# Fitting a minibinder to a bacterial head-to-tail stopper

How can a helical protein cover a greasy surface while satisfying the charges and backbone groups around it? The site on this target, a bacterial head-to-tail stopper, mixes all three across helices, strands and loops. Burying hydrocarbon is generally favorable, but polar groups stripped of water need new partners.

All structures and binding outcomes here come from computation, not experiment.

Target sequence: MAGIPRWLLAQAGQAVTIEPYEGSGAYGDVFGPPVTVRAVVDASRRLVRNEAGAEVVSETTLYAPLSTVAPAGSRVTLADGTRSTVITAKRRDGRRLPVPSHLEVVLT

Starting minibinder, 77 residues: MSKAEERRIARELEELIRRLGETRSRREAGRLVDRIMEILRENDLSPAVRMRIFQLLLAGASESHRGMERLEAERNQ

A model of the two together, with the target as the first chain:
Amino acid sequence: MAGIPRWLLAQAGQAVTIEPYEGSGAYGDVFGPPVTVRAVVDASRRLVRNEAGAEVVSETTLYAPLSTVAPAGSRVTLADGTRSTVITAKRRDGRRLPVPSHLEVVLT
Amino acid sequence: MSKAEERRIARELEELIRRLGETRSRREAGRLVDRIMEILRENDLSPAVRMRIFQLLLAGASESHRGMERLEAERNQ
């Protein structure tokens, strides 16, 4: 199965807006234009390691289409207006595995 | 659907999803996904239960992918 089934996203997904982190500039962090995607939101608190290897608390995980662009540092706004930052984004792409492929986006 | 039937279906789905995250057989993973999808299509679960099961399914799928990635990394060492 290539991606998250469309019917699942329709029933369980919500509109999520992502401003992709593009690095630091002269005046602070730089973000790309906002993009809205449908993602399944799991508000389960987790202890995770960030890209620097430090343990941080995550309040929310998104399961989004693989095409989603959400590098660490990206800003995320959920449908209820909650704003968070991406800790990690990991591609779960099975290619030959018949399990839904997705981007796992771990948020603050 | 009665609450008792819904609880029984939810438990079956949770067990299948747990096995999905645990198996490292591509064939078994495919059978589990097919069975999970069939049960979800055939049963009109309440919105709260559906939401919880969908979240668990994607977490289980993520674990399945992670486990397969680890096996591939170990073979390449």

Every substitution is in the binder. Each variant is made from and compared with the reference, the best design so far, which is initially the starting minibinder.

## A59P

Does A59P weaken or strengthen the association?

Result: It greatly weakens the predicted association. Binder Ala59, in helix 3, only grazes target Tyr63, yet with proline the binder cannot be placed reliably. Proline lacks a backbone amide hydrogen and probably disrupts the helix.

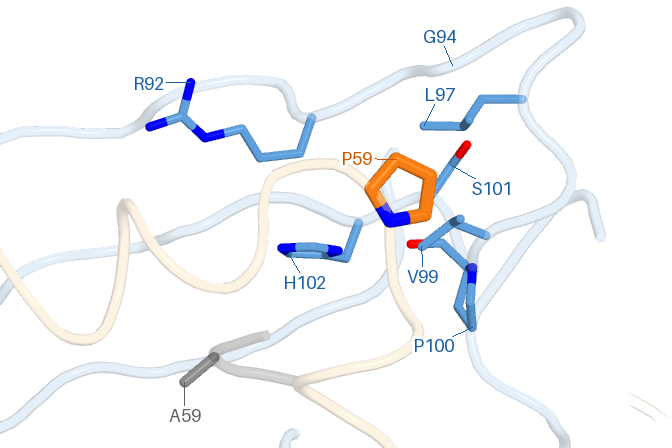
A59P overlaid on the reference pose near target Val99, Pro100 and His102, with the old side chain gray, the new one orange and target residues blue. Each close-up shows one of several predicted models, with close polar atoms joined by dashes; the discussion ignores those that don't recur across predictions.

## R50S and H65M

Would combining R50S and H65M give you a better binder?

Result: No, a far worse one is predicted. In binder helix 3, Arg50 hydrogen-bonds to target Gln11, while His65 nestles against a target loop, bonding to its backbone at Gly94, Val99 and Pro100. The variant has no dependable placement. Serine is short and methionine cannot replace those bonds, so either could be responsible.

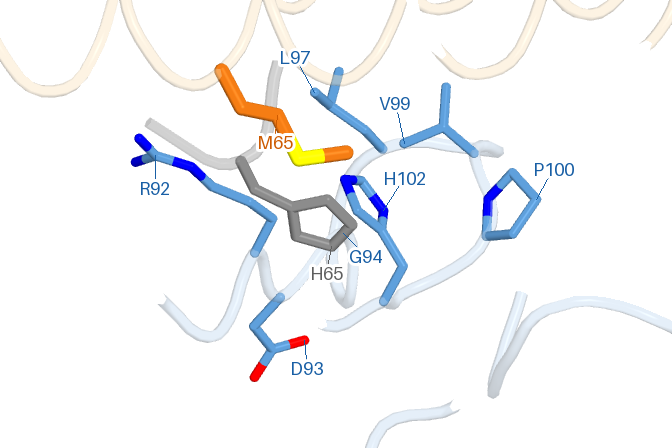
H65M with target Arg92, Gly94, Val99 and Pro100.

## S64M

Compared with the reference, does S64M improve binding?

Result: No, predicted binding declines. Binder Ser64, in helix 3, skims target Leu97 and Val99. Methionine rests against that leucine, but the binder shifts, forming new contacts with target Pro5, Trp7 and Pro98. The added bulk may displace it from a better fit.

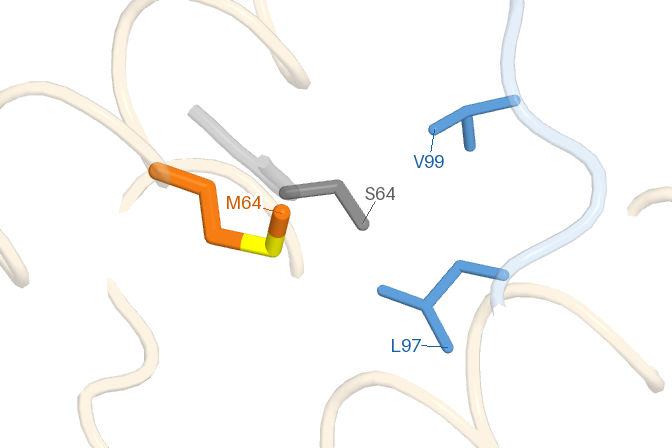
S64M with target Leu97 and Val99.

## A29M

Would A29M tighten or loosen the grip?

Result: Neither, by prediction. Binder Ala29, in helix 2, brushes target Leu97 and Val99, whereas methionine lies against Leu97 and Pro98 of the same loop. Contacts also appear elsewhere, but bring no clear gain, and the reference stands.

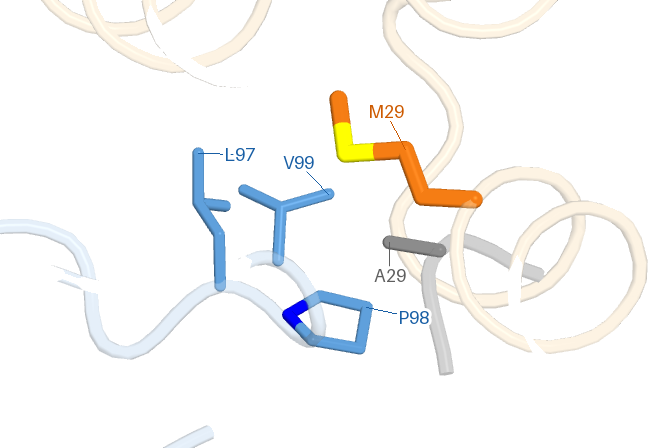
A29M with target Leu97, Pro98 and Val99.

## L40Y and M51Q

How do L40Y and M51Q alter the interaction?

Result: The computed interaction is sharply diminished. Binder Leu40, in helix 2, has no steady target partner, while Met51, in helix 3, touches target Ala12. No trustworthy arrangement emerges for the variant. Tyrosine's bulk or glutamine's polarity might be the cause, but their effects cannot be separated.

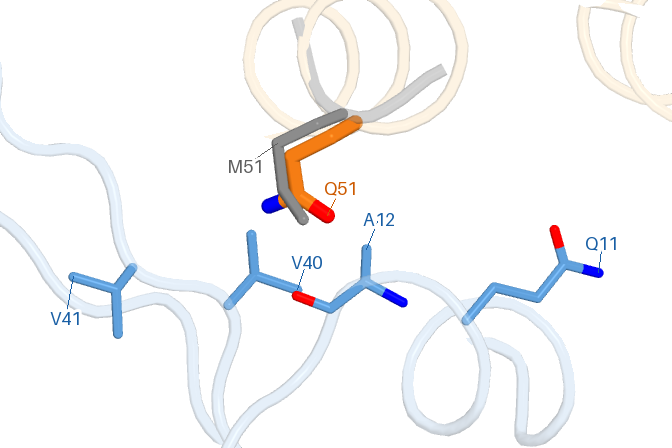
M51Q overlaid on the reference pose near target Gln11 and Ala12.

## F54M

Does F54M strengthen or weaken the association?

Result: It markedly weakens the modelled association. Binder Phe54, in helix 3, sits against target Trp7, Leu8 and Ala12. Methionine instead meets target Ile4 and Leu8, and the binder shifts. In these surroundings the flexible chain may seat the helix less well, despite new contacts elsewhere.

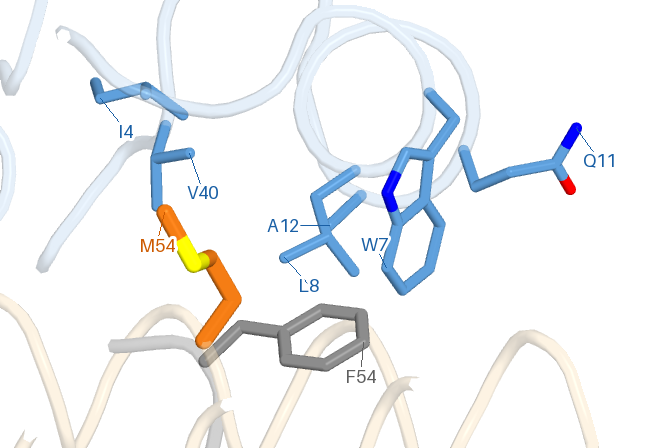
F54M with target Ile4, Trp7, Leu8 and Ala12.

## A61H

Would ordering A61H get you a better binder?

Result: No, the prediction is a much worse binder. Binder Ala61, in helix 3, lightly touches target Val99, Pro100 and His102. With histidine the placement becomes uncertain, suggesting too little room for a ring.

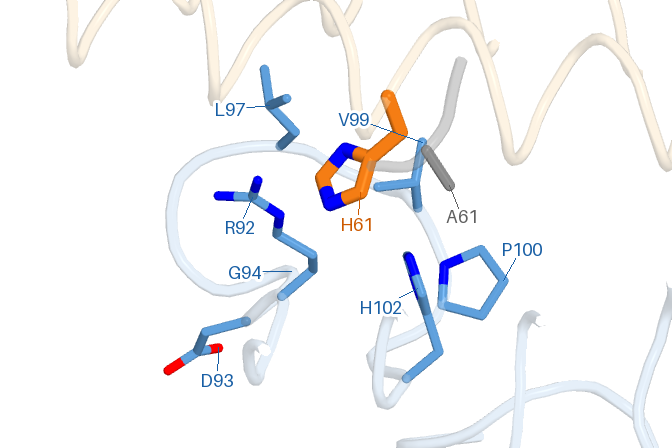
A61H with target Val99, Pro100 and His102.

## A29E and Q55L

Does the version with A29E and Q55L improve on the reference?

Result: No, computed binding falls steeply. Binder Ala29 borders the target's nonpolar Leu97 and Val99, and binder Gln55, in helix 3, hydrogen-bonds to the backbone of target Val41. The variant cannot be positioned with confidence. Charge beside a greasy loop, loss of that bond, or both could explain it.

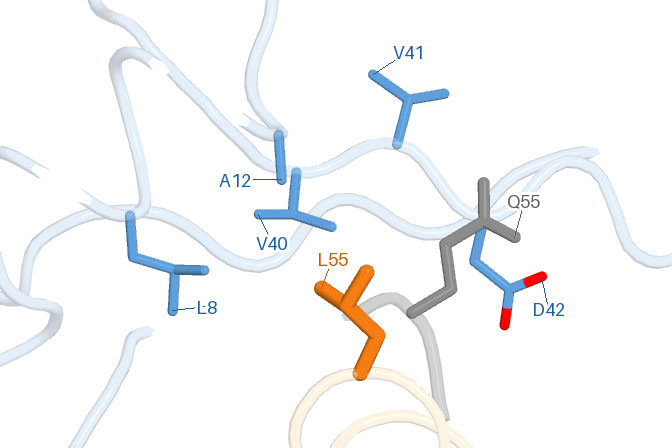
Q55L with target Val40, Val41 and Asp42.

## R50L and E69D

Would R50L with E69D tighten or loosen the hold?

Result: The pair is expected to loosen it greatly. Binder Arg50 bonds to target Gln11, and binder Glu69, further along helix 3, forms a salt bridge with target Arg92. The variant's arrangement is unresolved. Leucine cannot make the hydrogen bond, and the shorter aspartate may struggle to reach its partner.

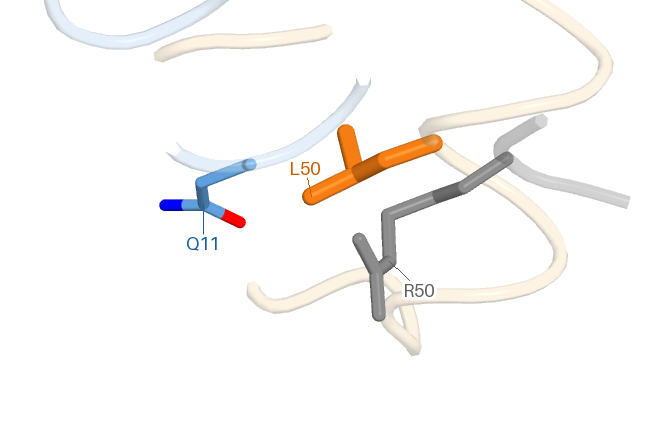
R50L with target Gln11.

## L58F

What does L58F do to the interaction?

Result: The predicted interaction is severely diminished. Binder Leu58, midway along helix 3, fits among target Ile4, Val40 and Tyr63. Phenylalanine yields no reliable complex, perhaps because its rigid ring is the wrong shape for this hydrophobic patch.

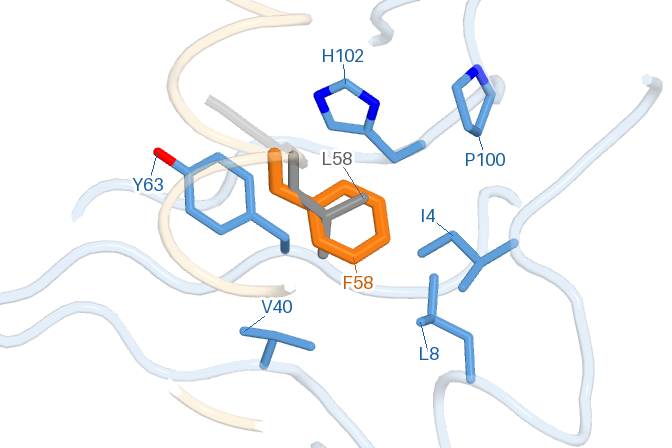
L58F with target Ile4, Val40 and Tyr63.

## R50V

Is the association weaker or stronger with R50V?

Result: Far weaker, as modelled. The hydrogen bond from binder Arg50 to target Gln11 disappears, and valine meets target Leu8 with the binder sitting differently. This single substitution suggests that the long polar side chain helps position the helix.

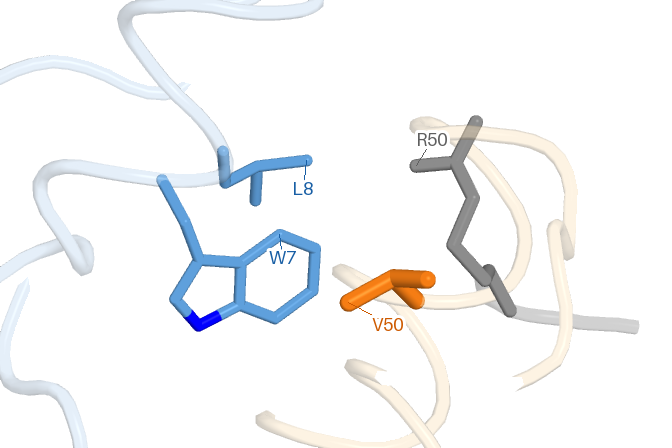
R50V with target Trp7 and Leu8, the old binder overlaid on the new pose.

## A61L

Would choosing A61L give you a better binder?

Result: No, a far poorer one is predicted. Binder Ala61 just reaches target Val99, Pro100 and His102, and leucine leaves the complex ill-defined. Since polar histidine fares similarly, size is the likely problem.

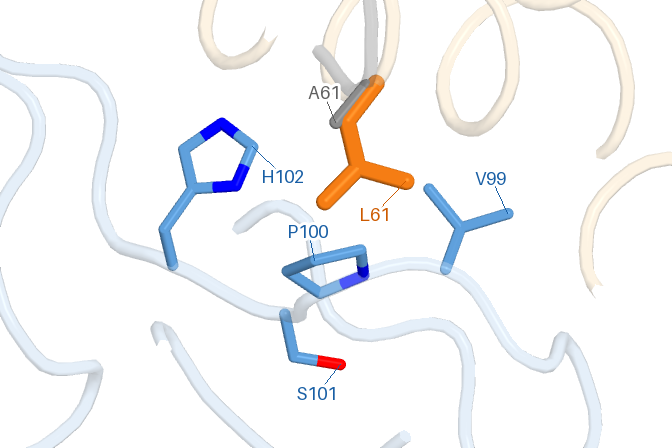
A61L overlaid on the reference pose near target Val99, Pro100 and His102.

## R50L and R52N

Against the reference, do R50L and R52N improve binding?

Result: No, predicted binding drops sharply. Binder Leu50 only grazes target Gln11, to which arginine hydrogen-bonds. Binder position 52, also in helix 3, has no lasting target contact as arginine or asparagine. Given R50V, the lost bond is the likelier cause, although R52N may contribute.

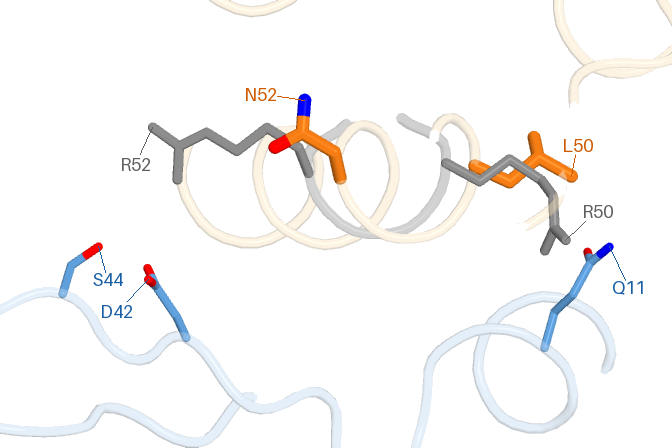
R50L and R52N with target Gln11, Asp42 and Ser44.

## M37W

Would M37W make the grip tighter or looser?

Result: Neither, as the computed grip is about the same. Binder Met37, in helix 2, leans on target Trp7, and tryptophan additionally reaches target Pro5 and Leu8. The contacts do not explain why broader coverage earns nothing, and the substitution is not kept.

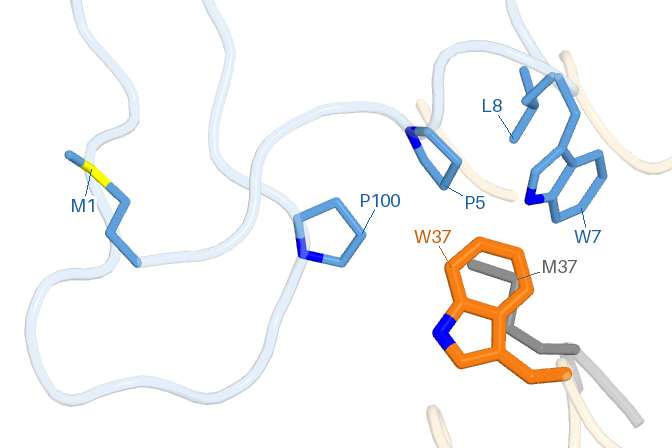
M37W with target Pro5, Trp7 and Leu8.

## M51R

How does M51R change the interaction?

Result: The predicted interaction is enhanced, and this variant becomes the reference. At binder position 51, methionine and arginine both rest against target Ala12. Arginine's hydrocarbon stem may preserve that contact while its charged tip faces water, but the contacts alone do not account for the gain.

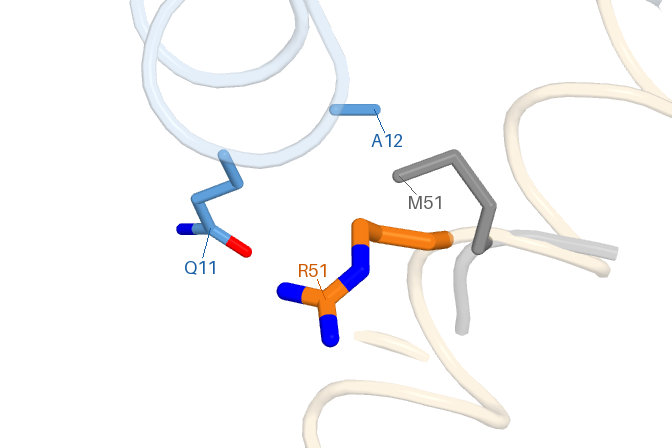
M51R with target Gln11 and Ala12.

## F54T and L58M

With M51R in place, do F54T and L58M weaken or strengthen the association?

Result: They strengthen the predicted association, and both are kept. In the reference, binder Phe54 covers target Trp7, Leu8, Gln11 and Ala12, whereas threonine meets target Leu8, Ala12 and Val40. Binder Met58 retains leucine's partners, target Ile4, Val40 and Tyr63, and adds target His102.

Elsewhere, binder Met37 gains target Pro5 and Leu8, binder Leu40 reaches target Trp7, and the positive charges of binder Arg66 and target Arg92 are no longer close. A smaller residue one turn from a flexible one may let the helices settle better. Neither substitution appears alone, so the credit belongs to the pair.

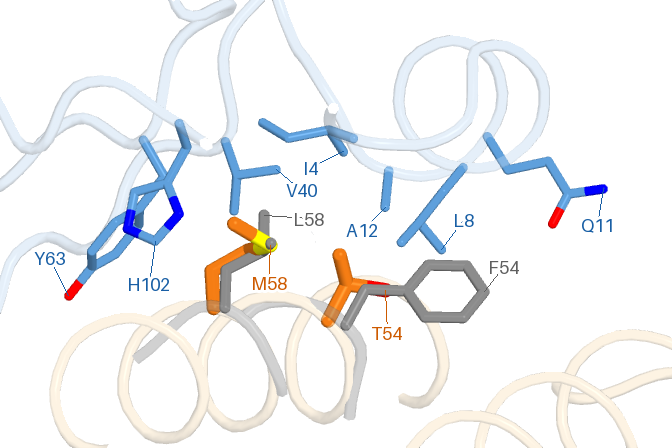
F54T and L58M with target Ile4, Leu8, Ala12, Val40, Tyr63 and His102.

## The resulting design

The best design carries M51R, F54T and L58M and is predicted to bind far better than the start, with a confidently modelled interface.

Final sequence: MSKAEERRIARELEELIRRLGETRSRREAGRLVDRIMEILRENDLSPAVRRRITQLLMAGASESHRGMERLEAERNQ

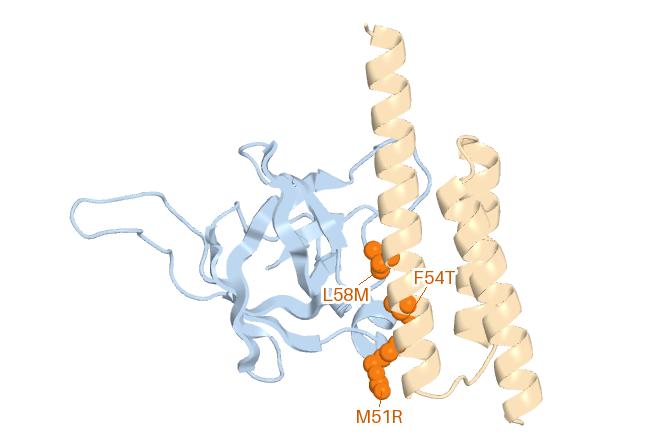
The whole final complex, with the target pale blue, the binder pale orange and side chains that differ from the start as orange spheres.

## What this target wants

The predictions favor a binder whose helix 3 combines a snug center with polar anchors. At the center they prefer compact Thr54 paired with flexible Met58, with Arg51 nearby over target Ala12.

The modelled anchors need hydrogen-bonding or charged side chains: binder Arg50 for target Gln11, binder Gln55 and His65 for the target backbone, binder Ser62 for target Arg92, His102 and Glu104, and binder Glu69 for target Arg92. Among these, only position 50 is substituted on its own. Binder Val33, Met37, Leu40 and Met68 supply nonpolar cover around target Trp7, Leu97 and Val99.

In the binder, the predictions disfavor proline at 59, bulk at 61, valine or leucine at 50, methionine at 64, and either F54M or L58F alone. Larger nonpolar residues at 29 and 37 add contacts without a computed benefit, so fit appears to matter more than extra coverage.